The starting design was an antibody Fv that had no reliably predicted position on its target, the CARD domain of human caspase recruitment domain-containing protein 9 (CARD9).

Target sequence: NDDECWSVLEGFRVTLTSVIDPSRITPYLRQCKVLNPDDEEQVLSDPNLVIRKRKVGVLLDILQRTGHKGYVAFLESLELYYPQLYKKVTGKE

Starting design: VH: QVQLVQSGAEVKKPGSSVKVSCKASGGTDFNYAISWVRQAPGQGLEYLGWIVLDSGTTKYNEKFKGRVTITADKSTSTAYMELSSLRSEDTAVYYCARERVVEEAVVPNLKYWGQGTMVTVSS VL: DVVMTQSPLSLPVTLGQPASISCRSSQSLLDSDGDNLLYWFQQRPGQSPRRLIIKGSIRSSGVPDRFSGSGSGTDFTLKISRVEAEDVGVYYCMQALQFPYTFGQGTKLEIK

All structures and binding outcomes here were computed rather than measured. HC and LC mark the binder's heavy and light chains, each numbered sequentially rather than by an antibody scheme. Every variant was made from, and compared with, the best design so far, called the template.

## Variant 1: HC F30S

HC F30S replaced a phenylalanine in CDR-H1, whose contacts could not be assigned, with a small polar serine. The predicted binding outlook was negative. The variant's placement was also uncertain, so no contact explained the loss.

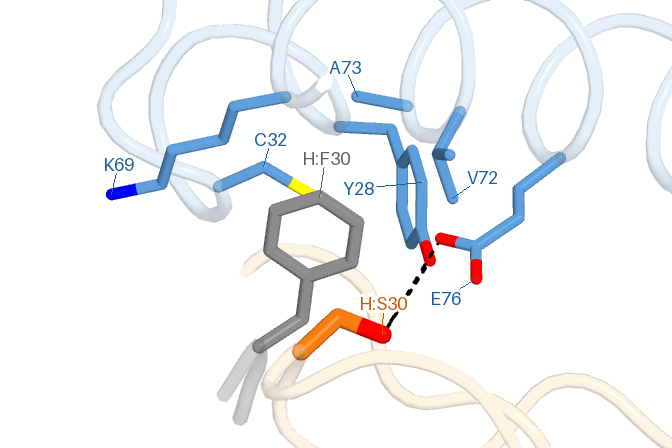
HC F30S is shown with the old side chain in gray, the new one in orange and target residues, including Tyr28, Cys32 and Glu76, in blue. Here and below, any dashes link polar atoms that lie close in one sampled model; the description keeps to bonds found in a majority of the models.

## Variant 2: LC R59Y

LC R59Y exchanged a CDR-L2 arginine with no established partner for an uncharged aromatic residue. It was flagged as a looser binder than the template in the prediction. No dependable pose emerged to suggest why.

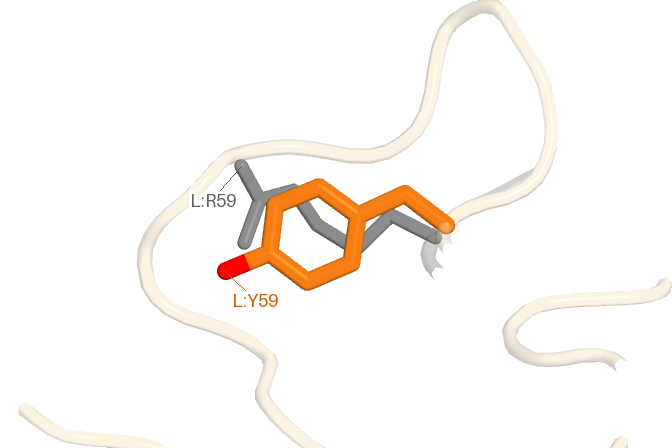
LC R59Y is shown with the old binder laid onto the new pose and no target residue near enough to draw.

## Variant 3: HC F30L

HC F30L kept this unplaced side chain hydrophobic but removed its ring. The target was predicted to find the variant a looser partner. Docking remained unresolved, and the starting design stayed the template.

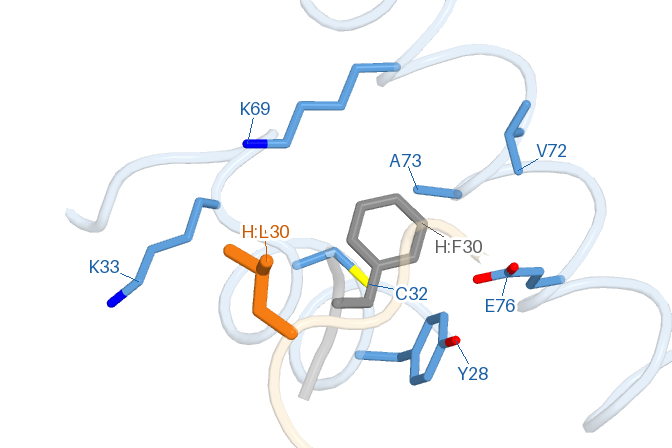
HC F30L is shown with target residues including Tyr28, Cys32 and Glu76.

## Variant 4: HC D29F/F30S

HC D29F/F30S removed a negative charge and in effect moved the phenylalanine back one position. Neither old residue had defined contacts. The computed outlook was neutral, and the template was retained. The pose was still uncertain, but since F30S alone had scored worse, HC Phe29 appeared to offset its cost.

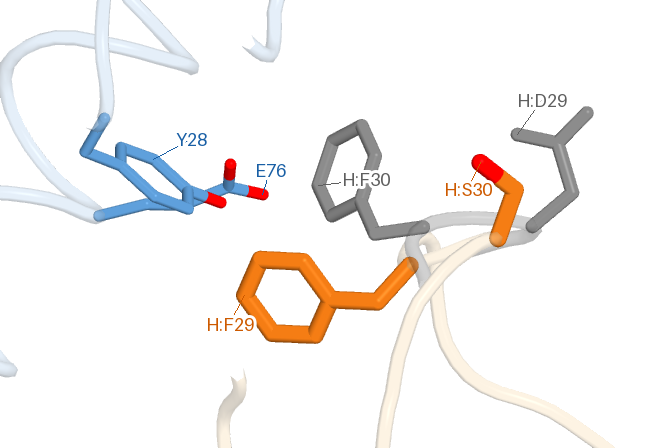
HC D29F/F30S is shown with target Tyr28 and Glu76, with the old binder laid onto the new pose.

## Variant 5: HC R100H

HC R100H replaced a long, positive CDR-H3 side chain, its partners unknown, with a shorter, mostly neutral ring. The prediction flagged weaker binding than the template's. Without a trustworthy complex, the cause remained open.

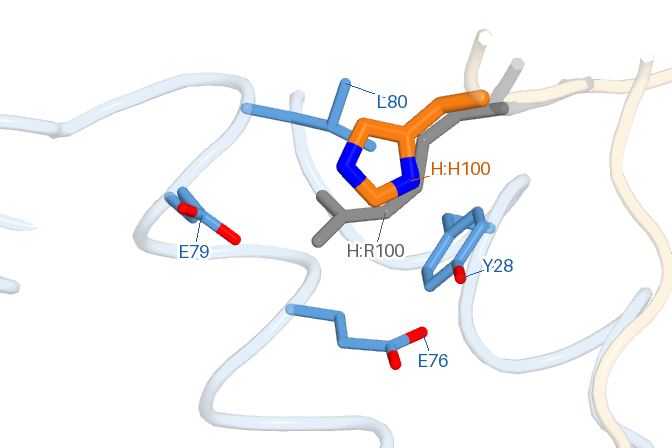
HC R100H is shown with target Tyr28, Glu76, Glu79 and Leu80.

## Variant 6: HC D29F/R100P

HC D29F/R100P replaced two charged residues, neither with assignable contacts, with nonpolar ones. With this pair built in, the target was expected to find the binder a tighter partner, and the variant became the template.

The binder now took a well-defined position. HC Phe29 lay against target Cys32 and Glu76, and HC Pro100 against target Leu80. Nonpolar side chains plausibly suited this helical surface because they cost less to strip of water, and proline may also have restrained CDR-H3. This comparison alone could not divide the credit.

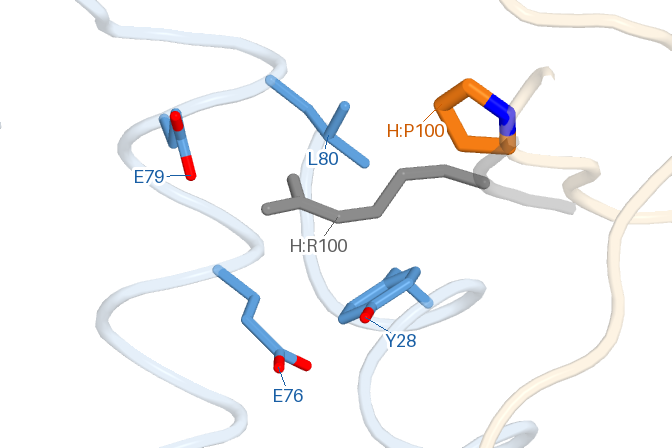
HC R100P is shown with target Tyr28, Glu76, Glu79 and Leu80.

## Variant 7: HC N109Y/LC K55F

HC N109Y/LC K55F introduced two aromatic rings. HC Asn109 had only grazed target Leu80, while LC Lys55 in CDR-L2 rested on target Pro83, near the likewise positive target Arg24. The predicted outlook was strongly negative. The defined pose disappeared despite the removal of an apparent repulsion, and either ring could have been responsible.

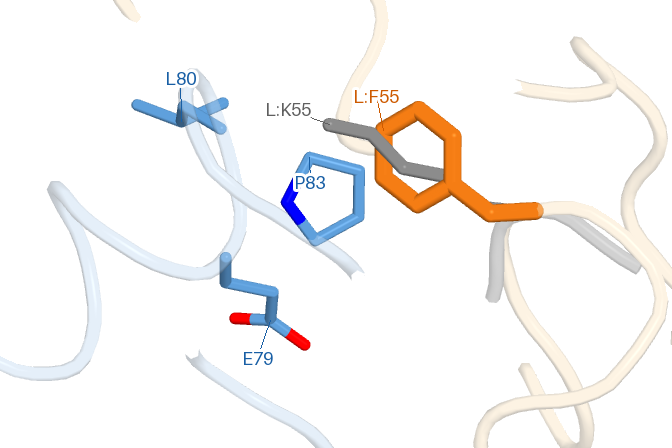
LC K55F is shown with target Glu79, Leu80 and Pro83, with the old binder laid onto the new pose.

## Variant 8: HC N31L/LC R59Q

HC N31L/LC R59Q changed an asparagine that brushed target Gln31 and an arginine whose backbone hydrogen-bonded to target Lys87, with their positive charges close together. The pair was flagged as probably looser than the template, though the prediction left some doubt.

HC Leu31 packed against target Tyr28 and Gln31, and new polar contacts included a salt bridge from HC Lys111 to target Glu93. However, LC Gln59 scarcely reached target Lys87, and LC Lys55 left target Pro83. These losses may have outweighed the gains, and neither mutation was kept.

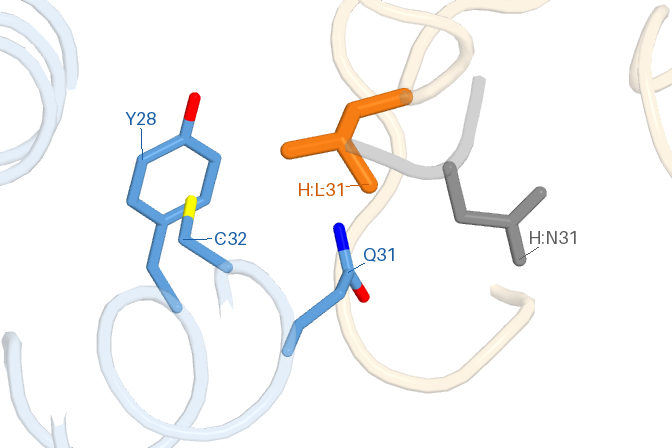
HC N31L is shown with target Tyr28, Gln31 and Cys32.

## Variant 9: LC R59W/S60H

LC R59W/S60H put rings in place of the arginine bonded to target Lys87 and a serine in glancing contact with target Glu93. The target was predicted to find this a far looser partner. The binder could no longer be placed reliably. The added bulk may have disturbed CDR-L2, though neither mutation was tested alone.

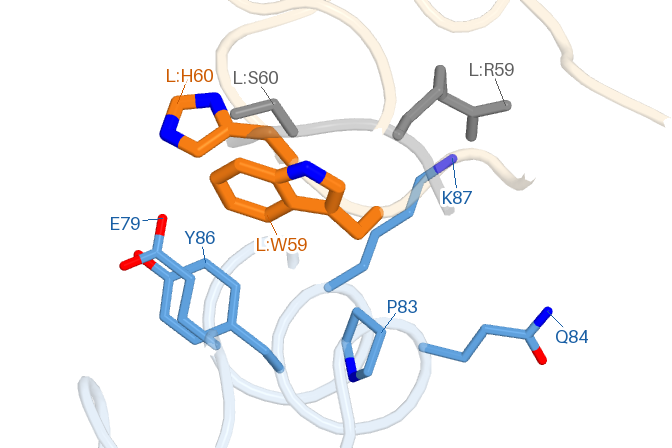
LC R59W/S60H is shown with target residues including Pro83, Gln84 and Lys87, with the old binder laid onto the new pose.

## Variant 10: LC K55G

LC K55G deleted the side chain that lay on target Pro83 near target Arg24. The computed outlook was strongly negative, and the pose again became uncertain. This time the loss belonged to one position. The lysine's packing probably mattered more than its charge repulsion, and glycine may also have made the loop too flexible.

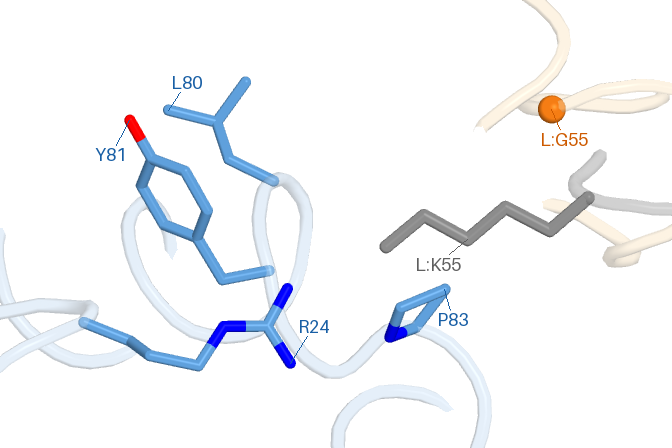
LC K55G is shown with target Arg24, Leu80, Tyr81 and Pro83.

## Variant 11: HC F30S/P100H

HC F30S/P100H altered a phenylalanine that only skimmed target Tyr28, Cys32 and Glu76, along with the proline on target Leu80. Its predicted binding was flagged as about the same as the template's, and it was not adopted.

HC Ser30 found no stable partner, while HC His100 still met target Leu80. HC Thr28 gained packing on target Val72, and HC Phe29 on target Lys69 and Ala73. Meanwhile, LC Asp33 and Lys55 lost their packing on target Arg24 and Pro83, respectively. The tie could have reflected either two small effects or two opposing ones.

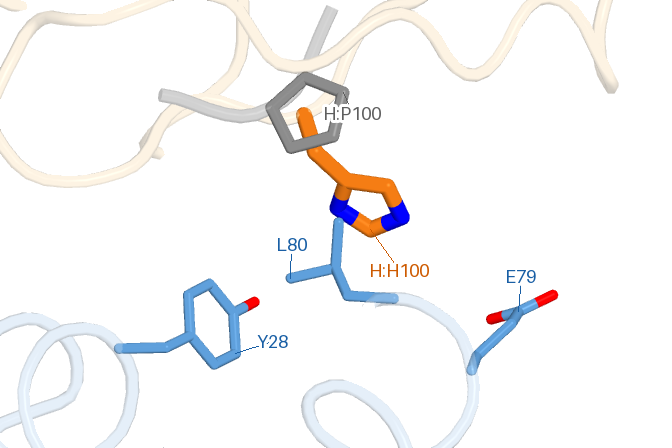
HC P100H is shown with target Tyr28, Glu79 and Leu80.

## Variant 12: HC F30S

HC F30S removed the same ring from beside target Tyr28, Cys32 and Glu76, now with HC Phe29 and Pro100 both present. The target was expected to find this a far tighter partner, and it became the template.

HC Ser30 hydrogen-bonded to target Gln31 and, through its backbone, to target Tyr28. HC Phe29 gained packing on target Glu79 and Leu80, suggesting that a small neighbor let the loop settle closer. The same mutation had hurt the starting design, so its value depended on context. This design also differed from variants 4 and 11 only at HC position 100, showing that proline was favored there over arginine and histidine in this setting.

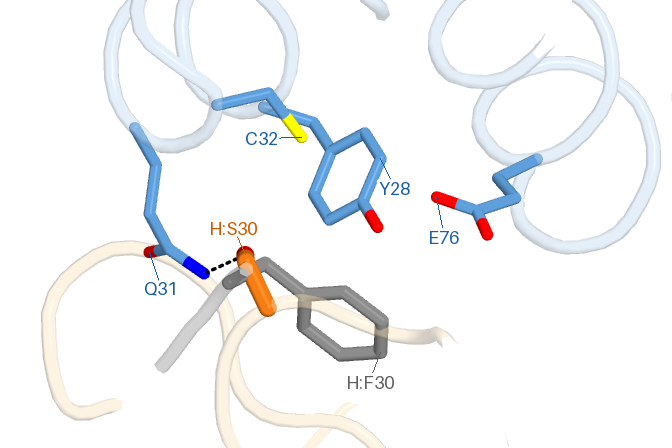
HC F30S is shown with target Tyr28, Gln31, Cys32 and Glu76.

## Variant 13: HC S30W

HC S30W put the largest side chain in place of the serine bonded to target Tyr28 and Gln31. The predicted binding outlook was strongly negative.

The tryptophan lay against target Gln31 and Cys32 and hydrogen-bonded to the Gln31 backbone. Yet the bond to target Tyr28 was gone, HC Phe29 lost target Glu79 and Leu80, and LC Lys55 lost target Pro83. Although other contacts formed, the bulky ring seemed to have displaced more valuable ones.

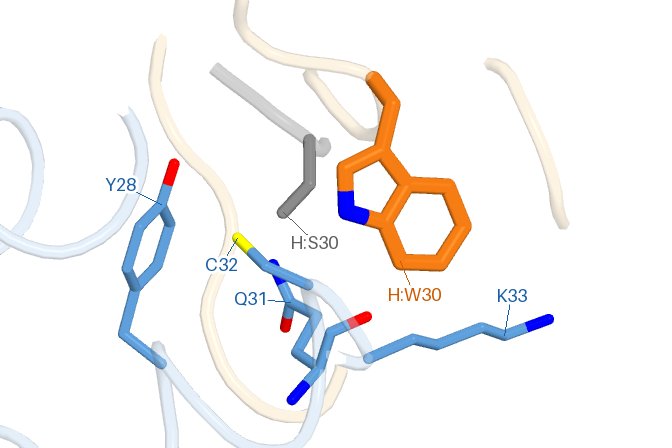
HC S30W is shown with target Tyr28, Gln31, Cys32 and Lys33.

## Variant 14: HC F29V/E103V

HC F29V/E103V changed two well-connected residues. HC Phe29 had contacted target Tyr28, Glu76, Glu79 and Leu80. HC Glu103 had rested on target Pro27, formed a salt bridge with target Arg30 and bonded through its backbone to target Gln31. The pair was flagged for far weaker predicted binding than the template. No reliable pose remained. Valine offered neither the ring's reach nor the glutamate's charge, so either substitution could have explained the drop.

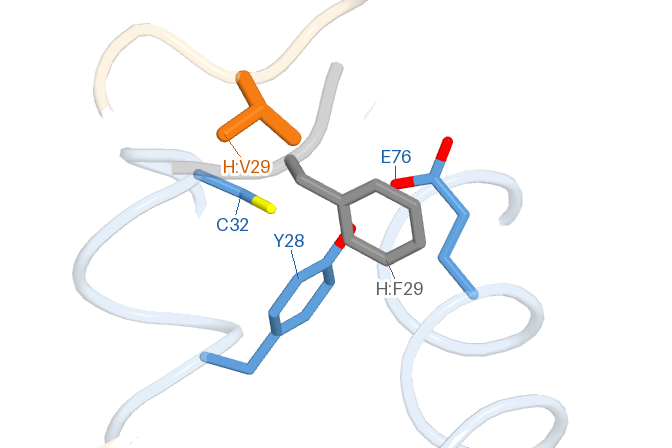
HC F29V is shown with target Tyr28, Cys32 and Glu76, with the old binder laid onto the new pose.

## Variant 15: LC D33Y

LC D33Y replaced a CDR-L1 aspartate that both packed against target Arg24 and formed a salt bridge with it. The target was predicted to find this a slightly tighter partner, and it became the template.

LC Tyr33 kept the packing, while LC Asp31 took up a salt bridge to the same arginine. Aromatic rings pair well with arginine's flat, charged end, so the loop may have gained a better packing surface while preserving charge pairing. A hydrogen bond from HC Thr28 to target Glu76 was lost, perhaps limiting the benefit.

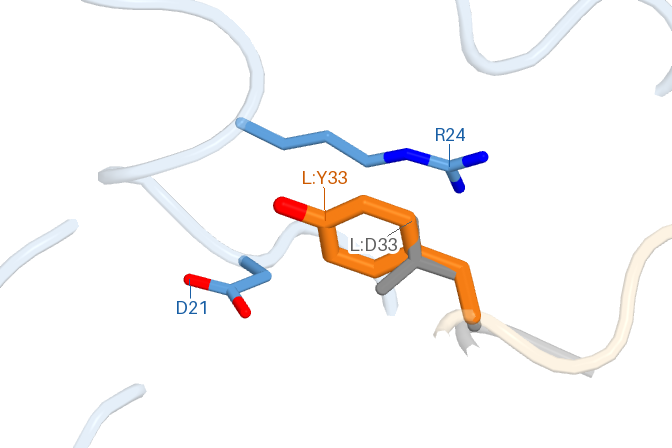
LC D33Y is shown with target Asp21 and Arg24.

## Variant 16: LC S61N

LC S61N lengthened a polar CDR-L2 residue that had lightly touched target Glu93. The computed outlook was neutral, and the template stayed unchanged. LC Asn61 packed against and hydrogen-bonded to target Lys92, and HC Thr28 regained its bond to target Glu76. However, LC Lys55 lost a bond to the backbone of target Tyr81, so gains and losses may have canceled.

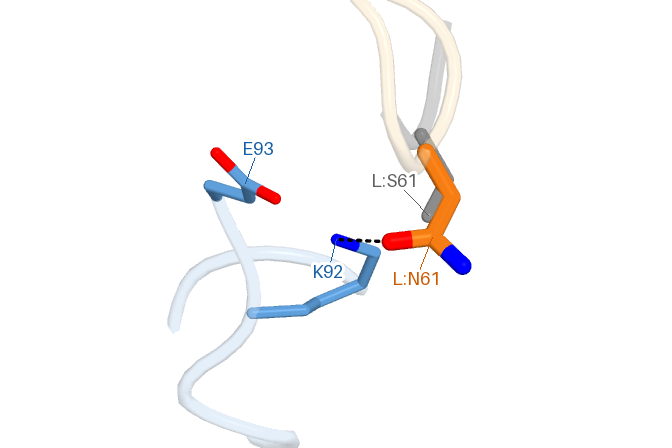
LC S61N is shown with target Lys92 and Glu93.

## The final design and what the target favors

The best design was variant 15, carrying HC D29F/F30S/R100P and LC D33Y. It had a confidently modeled interface and was predicted to bind far better than the start.

Final design: VH: QVQLVQSGAEVKKPGSSVKVSCKASGGTFSNYAISWVRQAPGQGLEYLGWIVLDSGTTKYNEKFKGRVTITADKSTSTAYMELSSLRSEDTAVYYCAREPVVEEAVVPNLKYWGQGTMVTVSS VL: DVVMTQSPLSLPVTLGQPASISCRSSQSLLDSYGDNLLYWFQQRPGQSPRRLIIKGSIRSSGVPDRFSGSGSGTDFTLKISRVEAEDVGVYYCMQALQFPYTFGQGTKLEIK

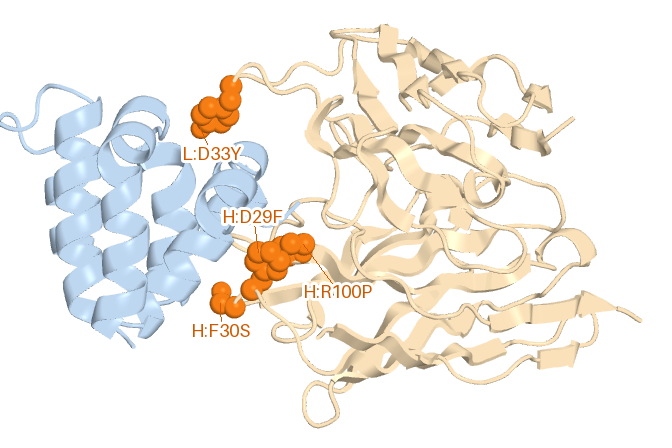
The final complex is shown with the target in pale blue, the binder in pale orange and the side chains that differ from the start as orange spheres.

On the heavy chain, the predictions favored nonpolar packing on the helical surface around target Tyr28 and Leu80, supplied by an aromatic ring at HC position 29, proline at HC 100 and valine at HC 102. With these in place, they favored a small hydrogen-bonding residue at HC 30, beside target Gln31. Acidic HC Glu103 met target Arg30 and basic HC Lys111 met target Glu79, although neither pairing was tested alone.

On the light chain, they favored surrounding target Arg24 with the acidic LC Asp31 and Asp35, with a slight preference for tyrosine at LC 33. They also favored keeping LC Lys55, which joined LC Ile58 on target Pro83, and LC Arg59 beside target Lys87, even though the lysine and arginine each sat near a like charge.

The predictions argued against bulk at HC 30 once the loop was seated, against replacing HC Phe29 and Glu103 together with valine, and against stripping the side chain from LC 55. Every variant that added an aromatic ring to CDR-L2 also fared worse, though most carried a second mutation. Extra contacts brought no predicted advantage when they displaced the packing around target Leu80 and Pro83.